A leucine on a loop of this target, a cupin domain-containing protein from Gammaproteobacteria, offers a greasy handhold beside a patch of strands. The binder facing it is an 85-residue helical minibinder. Every structure and every effect on binding described here is computed, and none has been measured.

The target: PIACRVGQGGWKLQPTLKAQLRRDADCGAAPDTAAQRAAQPHPSLIAHERNLARRQPGPHGGAGPTTAYPFFADAPDLTFVLRKRVLHKGAGIGLHLHDKDEIYYIVSGRGLYALDGKQYQVAAGDALLTRPGSTHALQQTGEEPLVLLLAYTASK

The starting binder: QESEEDEEIRQLLQILIFYAESLQQFKKMIKELAKMAKKSKGDERKYIIKKIKRLIKQYKNLKQEYPKYKAMLKRKKRRRRRRRQ

Predicted complex (target, then binder):
């Protein structure tokens, strides 16, 4: 079926639209050949973060706690990662060496950011790029949690 | 004003603590990579040594900046103390 699952308590189609979309998707069954089977696309999906929360320690030896929201982590052949992470008060992402391009986007809150041995203060609206061979670390500061989106390429 | 001065000192303390933690983590990473290099040969060893050299450069950058913030904190604390006498 093409109908995508939105996690528990997430975004959902209205019942009548869902029934209609499910029926239309079922009519797409075609004769089963290897070429047709190999060519079928992976489904498009919708998710809501409330169904994805995972409590975690600070990555890379950072202080905890943090909450991660790993969007579409189970989607096959997705070529990039998108994750929301909340650094609760006092939490951080420990210093680590990268071998990929990675972007952090600060959604809200404030922090201290280390990049290649230099420190920066960061706040909402800042985008932070690390290249292969760089090191970085992020420490929540202030009274509010530090909320970021992070993205990197998933393979190779 | 005094509340702004106290906030500046708190911010510098956070910066210094973060520097100290980062310096410690650089030392840890370099030590662990050195152990891995001892156990490796050929191209793998060369690759690990290249990582170590990059980490040492980054560590030196961080180490160069730390005394500047430490001196700044000392000056602000001395100024605050004189104002409160």
């Amino acid at each position: 079926p093409i109908a995508c699952r939105v996690g528990q308590g997430g975004w959902k189609l209205q019942p009548t639209l869902k029934a209609q979309l499910r029926r239309d998707a079922d009519c797409g069954a075609a004769p089963d050949t290897a070429a047709q089977r190999a060519a079928q696309p992976h489904p498009s999906l919708i998710a809501h973060e409330r169904n994805l929360a995972r409590r975690q320690p600070g990555p890379h030896g950072g202080a905890g706690p943090t909450t991660a929201y790993p969007f579409f982590a189970d989607a096959p052949d997705l070529t990039f990662v998108l994750r929301k992470r909340v650094l609760h008060k006092g939490a951080g992402i420990g210093l680590h060496l990268h071998d990929k391009d990675e972007i952090y986007y600060i959604v809200s809150g404030r922090g201290l950011y280390a990049l290649d041995g230099k420190q920066y203060q960061v706040a909402a609206g800042d985008a932070l790029l690390t290249r292969p061979g760089s090191t970085h670390a992020l420490q929540q500061t202030g009274e509010e949690p530090l909320v970021l989106l992070l993205a990197y390429t998933a393979s190779k | 004003q005094e509340s702004e001065e106290d906030e500046e000192i708190r911010q510098l303390l956070q910066i210094l603590i973060f520097y100290a933690e980062s310096l410690q983590q650089f030392k840890k990473m370099i030590k662990e990579l050195a152990k891995m290099a001892k156990k490796s040969k050929g191209d793998e060893r060369k690759y690990i040594i290249k990582k170590i050299k990059r980490l040492i450069k980054q560590y030196k950058n961080l180490k160069q900046e730390y005394p500047k913030y430490k001196a700044m904190l000392k000056r602000k604390k001395r100024r605050r103390r004189r104002r409160r006498q």

That leucine is the target's L95, and the binder meets it with Q25, F26 and M29 on helix 1. Earlier on that helix, F18 lies over the target's L112, A137 and Q139. Helix 2 is more polar, with R54 and Q58 hydrogen bonding around the target's D116 and P132 to T135. Each candidate mutates the incumbent, the best design so far, and is compared with it. Mutations are always in the binder, and residues numbered above 85 are always the target's.

The first candidate is Q14→R, on helix 1, and it is predicted to boost binding. The glutamine rested against the target's T141, while the arginine only grazes K89 and G90. Nearby, the binder's E7 gains a salt bridge with K89, though it also comes close to the like-charged E143, and Y19 moves from Q119 to L112. The benefit may come more from this resettling of the helix than from the arginine's own contacts. R14 is carried forward.

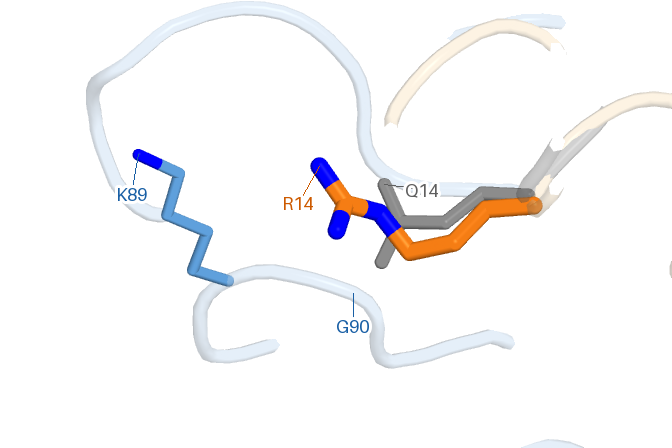
Q14→R beside the target's K89 and G90, with the old binder laid onto the new pose, the old side chain in gray, the new one in orange and target residues in blue. These views use one predicted model apiece and draw its polar contacts as dashes; some don't hold up in repeat predictions, and the text doesn't count them.

One turn earlier, Q11→E is predicted to be helpful. The glutamine made a hydrogen bond to the backbone of the target's G142. Glutamate also bonds there and adds contact with T141. With nearly the same shape and a negative charge, it plausibly sits more snugly against this loop. E11 joins the incumbent.

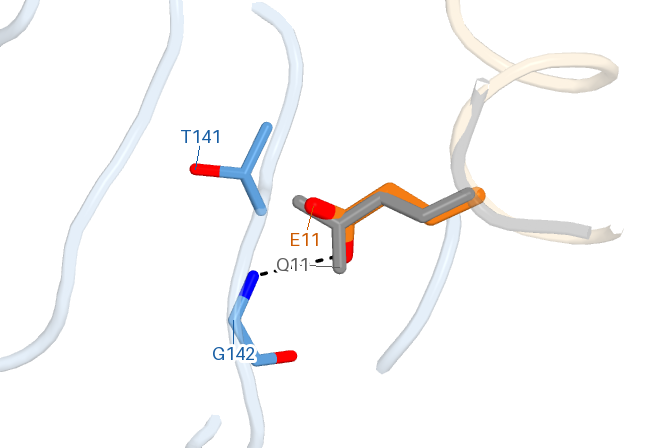
Q11→E with the target's T141 and G142.

R14→K/F18→Y/N61→D changes both helices and is predicted to diminish binding sharply. The complex can no longer be modelled with confidence. In the incumbent, R14 touches the target's G90, F18 covers L112 and A137 to Q139, and N61 hydrogen bonds to the backbone of D116. A hydroxyl in a greasy patch could be costly, as could an acid beside D116, but the mutations cannot be judged separately.

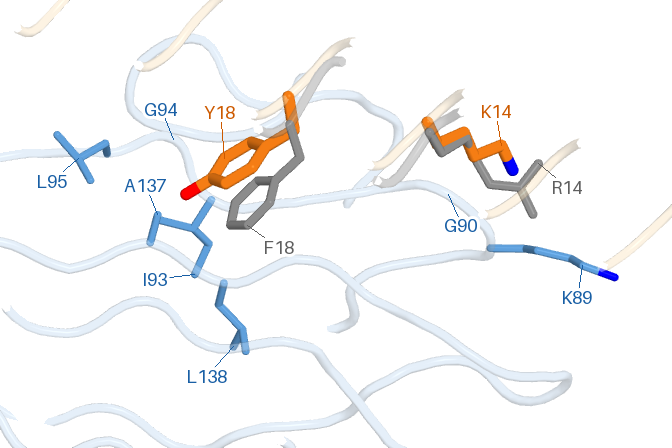
F18→Y and R14→K laid onto the incumbent's pose, near the target's K89, G90, L95, A137 and L138.

On helix 2, Q58→E leaves predicted binding about where it was. The glutamine hydrogen bonds to the target's D116 and T135. Glutamate keeps the T135 bond but places a negative charge next to D116. The binder's R54 gains a salt bridge with that aspartate, while N61 loses its bond to the backbone there. Gains and losses seem to cancel, and the incumbent stays.

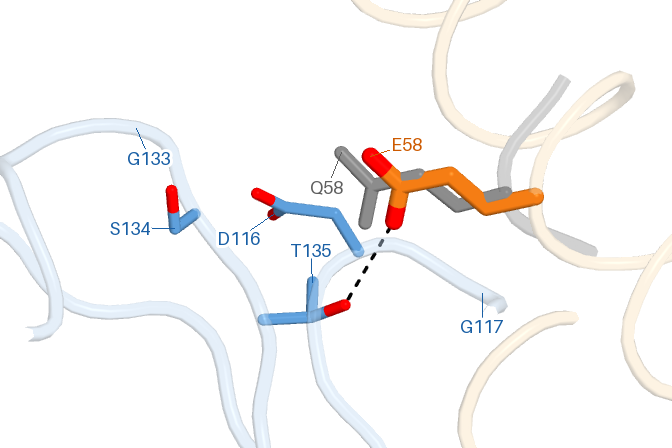
Q58→E among the target's D116, G117 and G133 to T135.

Q58→R/E65→T/Y69→M, all on helix 2, is predicted to be very harmful. No reliable pose emerges. The mutations remove the glutamine that bonds to the target's D116 and T135, the glutamate resting on Q119, and a tyrosine that skims L112 and Q119. Arginine might look like a natural partner for D116, yet it may be too long for the space. Any of the three could be responsible.

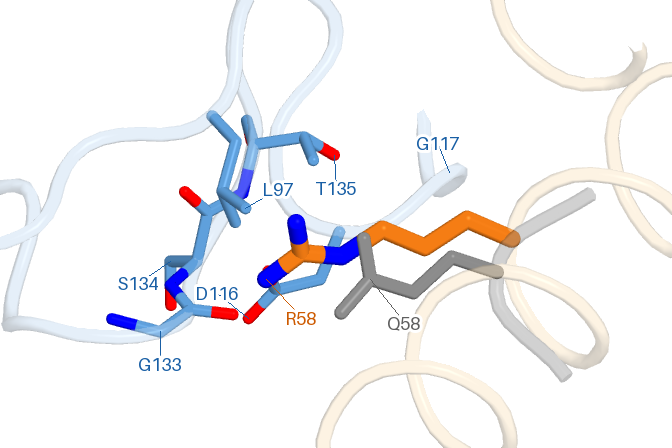
Q58→R laid onto the incumbent's pose, near the target's D116, G117 and G133 to T135.

With L62→K, also on helix 2, predicted binding falls steeply. The leucine lies against the target's G117 and Q119, and its backbone hydrogen bonds to that of G117. The lysine version finds no dependable placement. Where two backbones come this close there is little room for water, so a charged side chain is probably hard to accommodate.

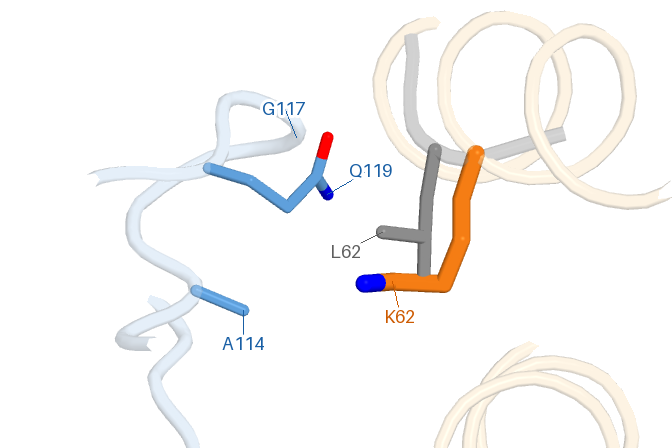
L62→K with the target's A114, G117 and Q119.

S22→M, in the middle of helix 1's binding face, is predicted to diminish binding greatly. Serine touches only the target's L95, whereas methionine also reaches A114 and A137, and the binder's F18 picks up more neighbours. But further along, E7 loses its salt bridge to K89, and E11 lets go of T141 and G142. The larger side chain appears to lever the start of the helix off the target, so the extra local contact is a poor trade.

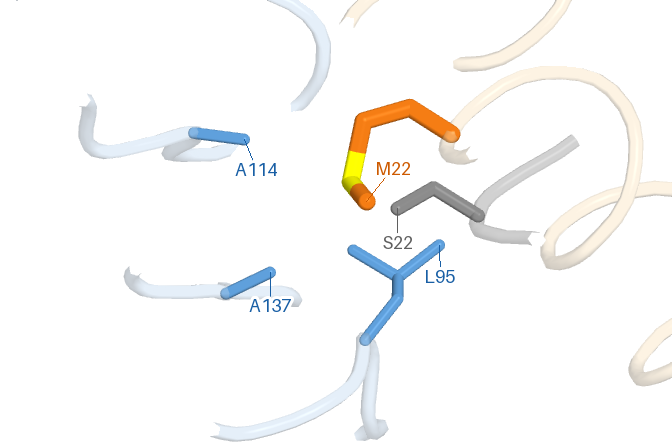
S22→M with the target's L95, A114 and A137.

Near the start of helix 1, E7→L is predicted to be strongly harmful. The glutamate formed a salt bridge with the target's K89, and the leucine merely brushes E143. The binder's R10 now sits close to K89 as well. Trading an attraction for a meeting of two positive charges is a likely source of the loss.

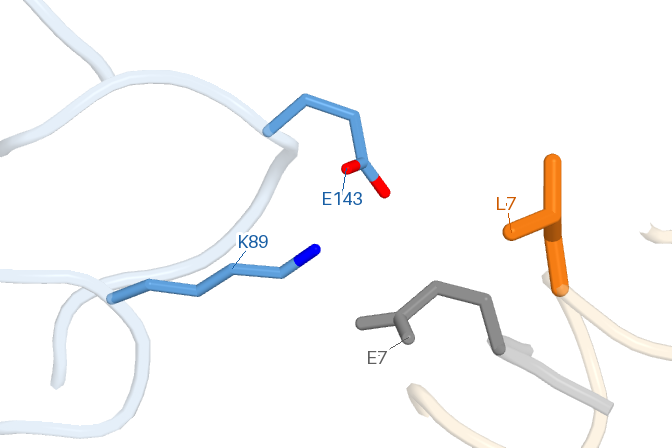
E7→L with the target's K89 and E143.

K51→R, on helix 2, is predicted to be harmless, though no improvement. Lysine and arginine both make only glancing contact with the target's L97. One long, positive side chain seems as good as the other at this edge of the interface, and the incumbent keeps its lysine.

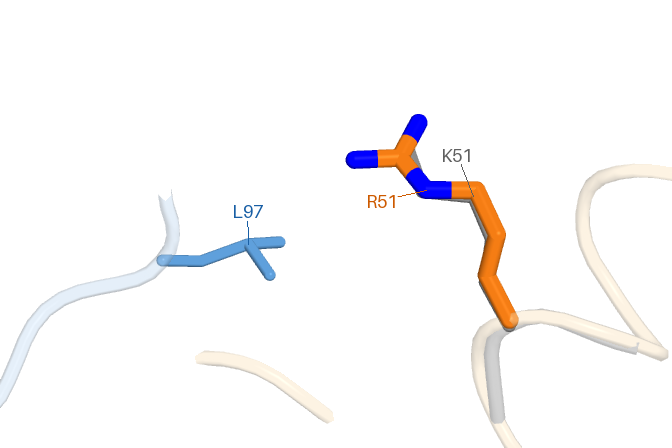
K51→R beside the target's L97.

Next comes E7→L/Y19→L/E65→S, which is predicted to boost binding. L7 again gives up the K89 salt bridge, but now settles against the target's E143. On helix 1, Y19 leaned on L112 and Q119 and hydrogen bonded to the latter, while L19 hardly reaches either. On helix 2, S65 makes a hydrogen bond to Q119, which E65 had only rested against. Elsewhere, R14 reaches Q139, and R54 and Q58 add bonds to the backbones of P132 and T135.

Smaller side chains around Q119 may let both helices seat better. Since E7→L alone was predicted to be very harmful, one or both of its companions evidently change the picture, though their shares are unknown. All three mutations enter the incumbent.

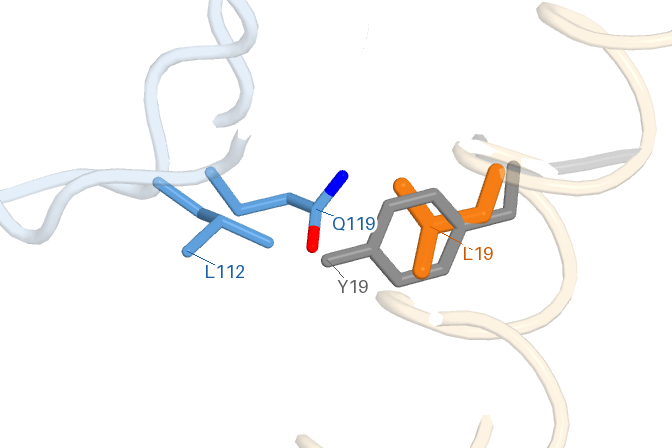
Y19→L with the target's L112 and Q119.

R54→Q, on helix 2, is predicted to be harmful. The arginine hydrogen bonds to the backbone of the target's P132 and G133, and the shorter glutamine makes no lasting contact at all. The damage spreads, as the binder's Q58 and N61 lose backbone hydrogen bonds too. Arginine's reach and its several donor groups probably hold this stretch of helix in place.

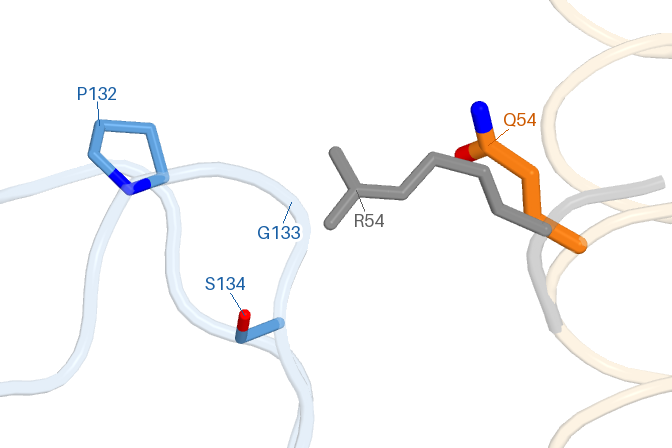
R54→Q near the target's P132, G133 and S134.

Q58→G makes little difference to predicted binding. The glutamine bonds to the target's D116 and T135 and to the backbone of G133 and T135, while glycine only just meets D116 and G117. The binder's F26 gains contact with G117, and R14 loses Q139. These contacts do not explain why the change costs so little, but Q58 is apparently less essential than its bonds suggest. The incumbent stands.

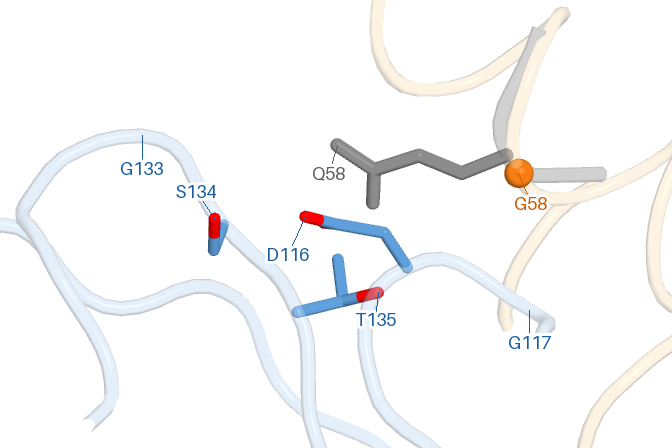
Q58→G among the target's D116, G117 and G133 to T135.

Q58→E, tried on the current incumbent, is predicted to diminish binding. As before, the acid sits by the target's D116, the binder's R54 forms a salt bridge with D116, and N61 loses its backbone bond. This time R54 also gives up its bond to P132, which the earlier incumbent lacked. That added loss may be why a once neutral mutation now carries a cost. Given the glycine result, disturbing the neighbours seems to matter more than losing the glutamine.

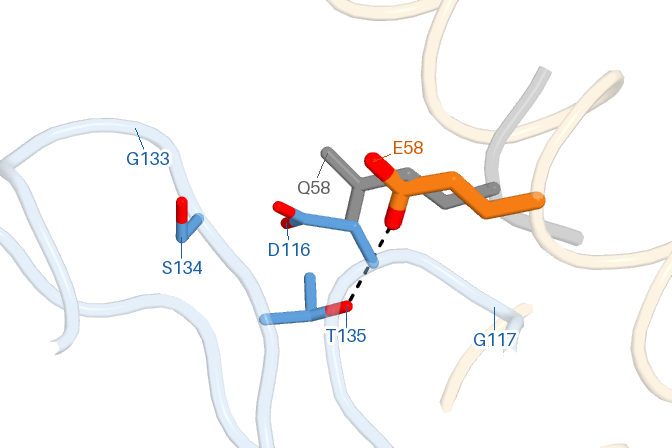
Q58→E in the newer incumbent, with the target's D116, G117 and G133 to T135.

Back on helix 1, S22→W is predicted to be harmful. Tryptophan spreads beyond the target's L95 to L112, A114, A137 and Q139. Yet the binder's E11 loses T141 and G142, just as it did with methionine, and R14 leaves G90 while gaining a bond to the backbone of Q140. Bulk here again seems to displace the start of the helix. The contacts do not show why tryptophan costs less than methionine did, and the incumbents differ.

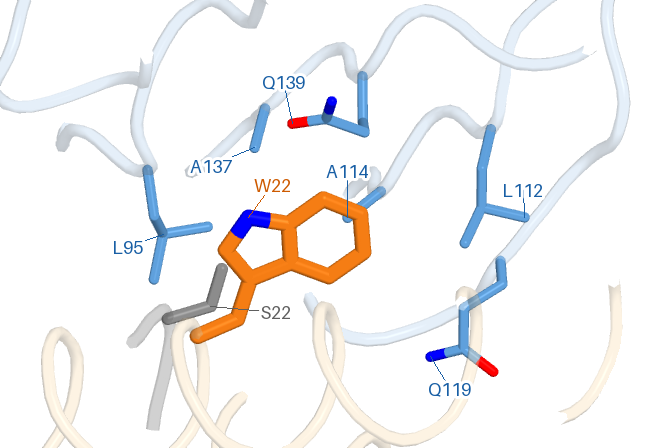
S22→W with the target's L95, L112, A114, Q119, A137 and Q139.

For L55→I, on helix 2, predicted binding is essentially unchanged. Leucine sits at the fringe of the target's L97 and T135. Isoleucine presses more firmly on L97, and the binder's M29 gains contact with T135. Reshaping one greasy side chain here seems too minor to matter, so L55 remains.

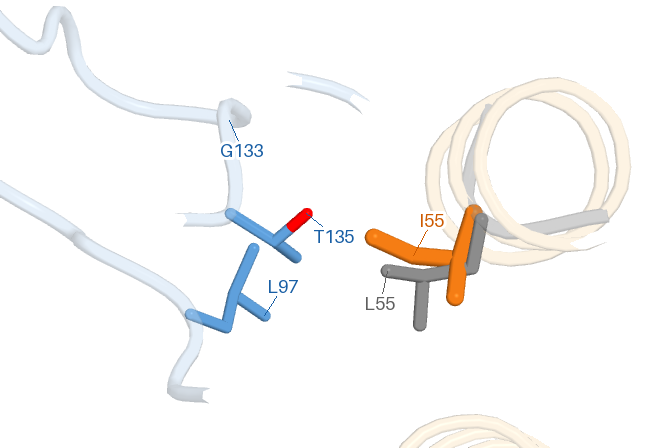
L55→I with the target's L97, G133 and T135.

I56→K/Q58→E/L62→V, all on helix 2, is predicted to diminish binding severely. Position 56 makes no consistent target contact in either form. E58 again faces the like-charged D116, and V62 still touches G117 but lacks the backbone hydrogen bond. The binder's S22, F26 and R54 lose their holds on L95, T135 and P132 respectively. New contacts, including an E11 salt bridge to the target's R110, suggest a shifted pose. Q58→E alone was less damaging, so the other mutations probably add to the harm.

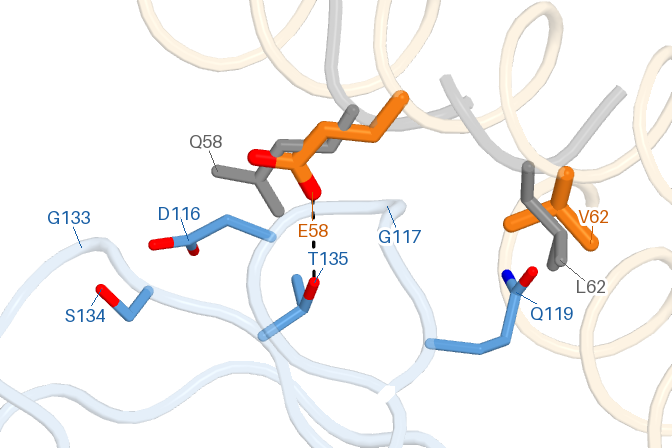
Q58→E and L62→V with the target's D116, G117, Q119 and G133 to T135.

S22→D, on helix 1, is predicted to be highly harmful. The serine nestles against the target's L95, and with aspartate the binder cannot be placed with any certainty. Aspartate is fairly small, but burying its charge against a leucine is likely expensive. Together with methionine and tryptophan, it suggests that this position needs to be both small and uncharged.

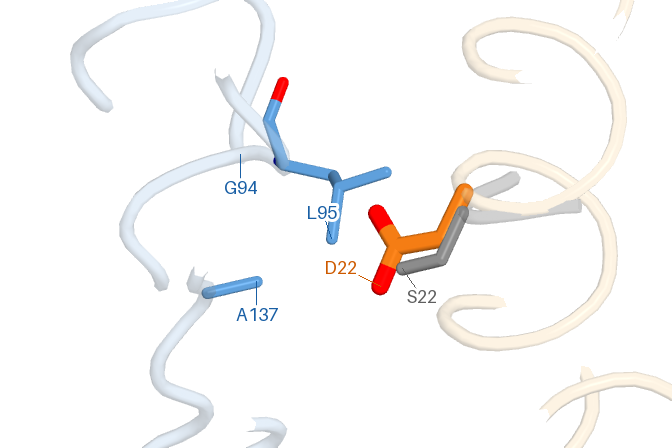
S22→D laid onto the incumbent's pose, near the target's G94, L95 and A137.

L7→F/E11→R/F26→L, all on helix 1, is predicted to diminish binding. F7 adds the target's G142 to its contact with E143. R11 stays on T141 but loses the bond to the G142 backbone, and L26 keeps L95 but falls short of T135. On helix 2, R54 and Q58 shed backbone hydrogen bonds. The interface seems to loosen in several places, and no single mutation can be blamed.

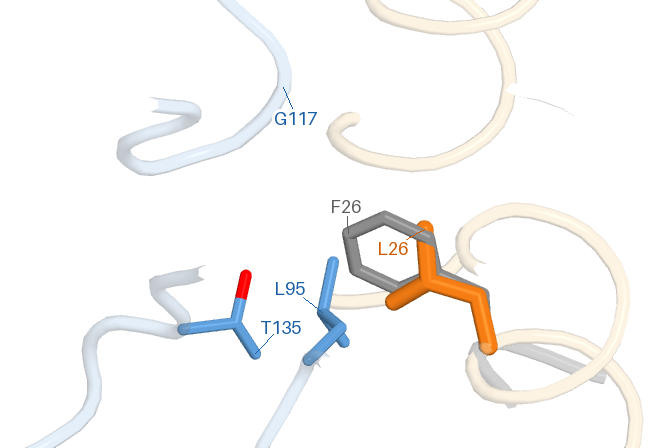
F26→L with the target's L95, G117 and T135.

The best design overall is therefore the incumbent carrying E7→L/Q11→E/Q14→R/Y19→L/E65→S. It is predicted to bind far better than the starting binder, and its interface is modelled with confidence.

Its sequence: QESEEDLEIRELLRILIFLAESLQQFKKMIKELAKMAKKSKGDERKYIIKKIKRLIKQYKNLKQSYPKYKAMLKRKKRRRRRRRQ

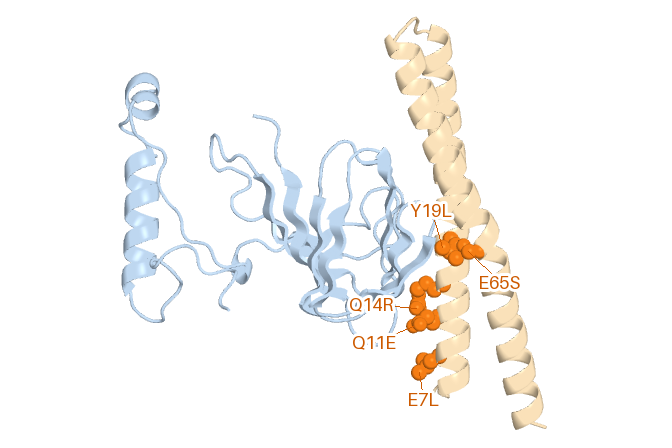
The whole final complex, with the target in pale blue, the binder in pale orange and the side chains that differ from the start as orange spheres.

On helix 1, the predictions favor a largely greasy face, with I15 and F18 over the target's L112 and nearby strands, and F26 and M29 around L95. Between them, position 22 does best small and uncharged, like serine. At the start of the helix, they favor glutamate at 11 for the T141 and G142 loop and arginine at 14. Leucine at 7 is favored only in company with the smaller L19 and S65; without them, the salt bridge from E7 to K89 is preferred.

On helix 2, they favor a long hydrogen bond donor at 54, with arginine reaching the backbone of the target's P132 and G133, and leucine at 62 against G117. Position 58 accepts neutral glutamine or even glycine, and positions 51 and 55 tolerate conservative swaps. The things to avoid are bulk or an acid at 22, lysine at 62, a shorter side chain at 54, and an acid at 58 facing D116. Above all, the predictions warn against gaining contacts at one position at the price of bonds further along the helix.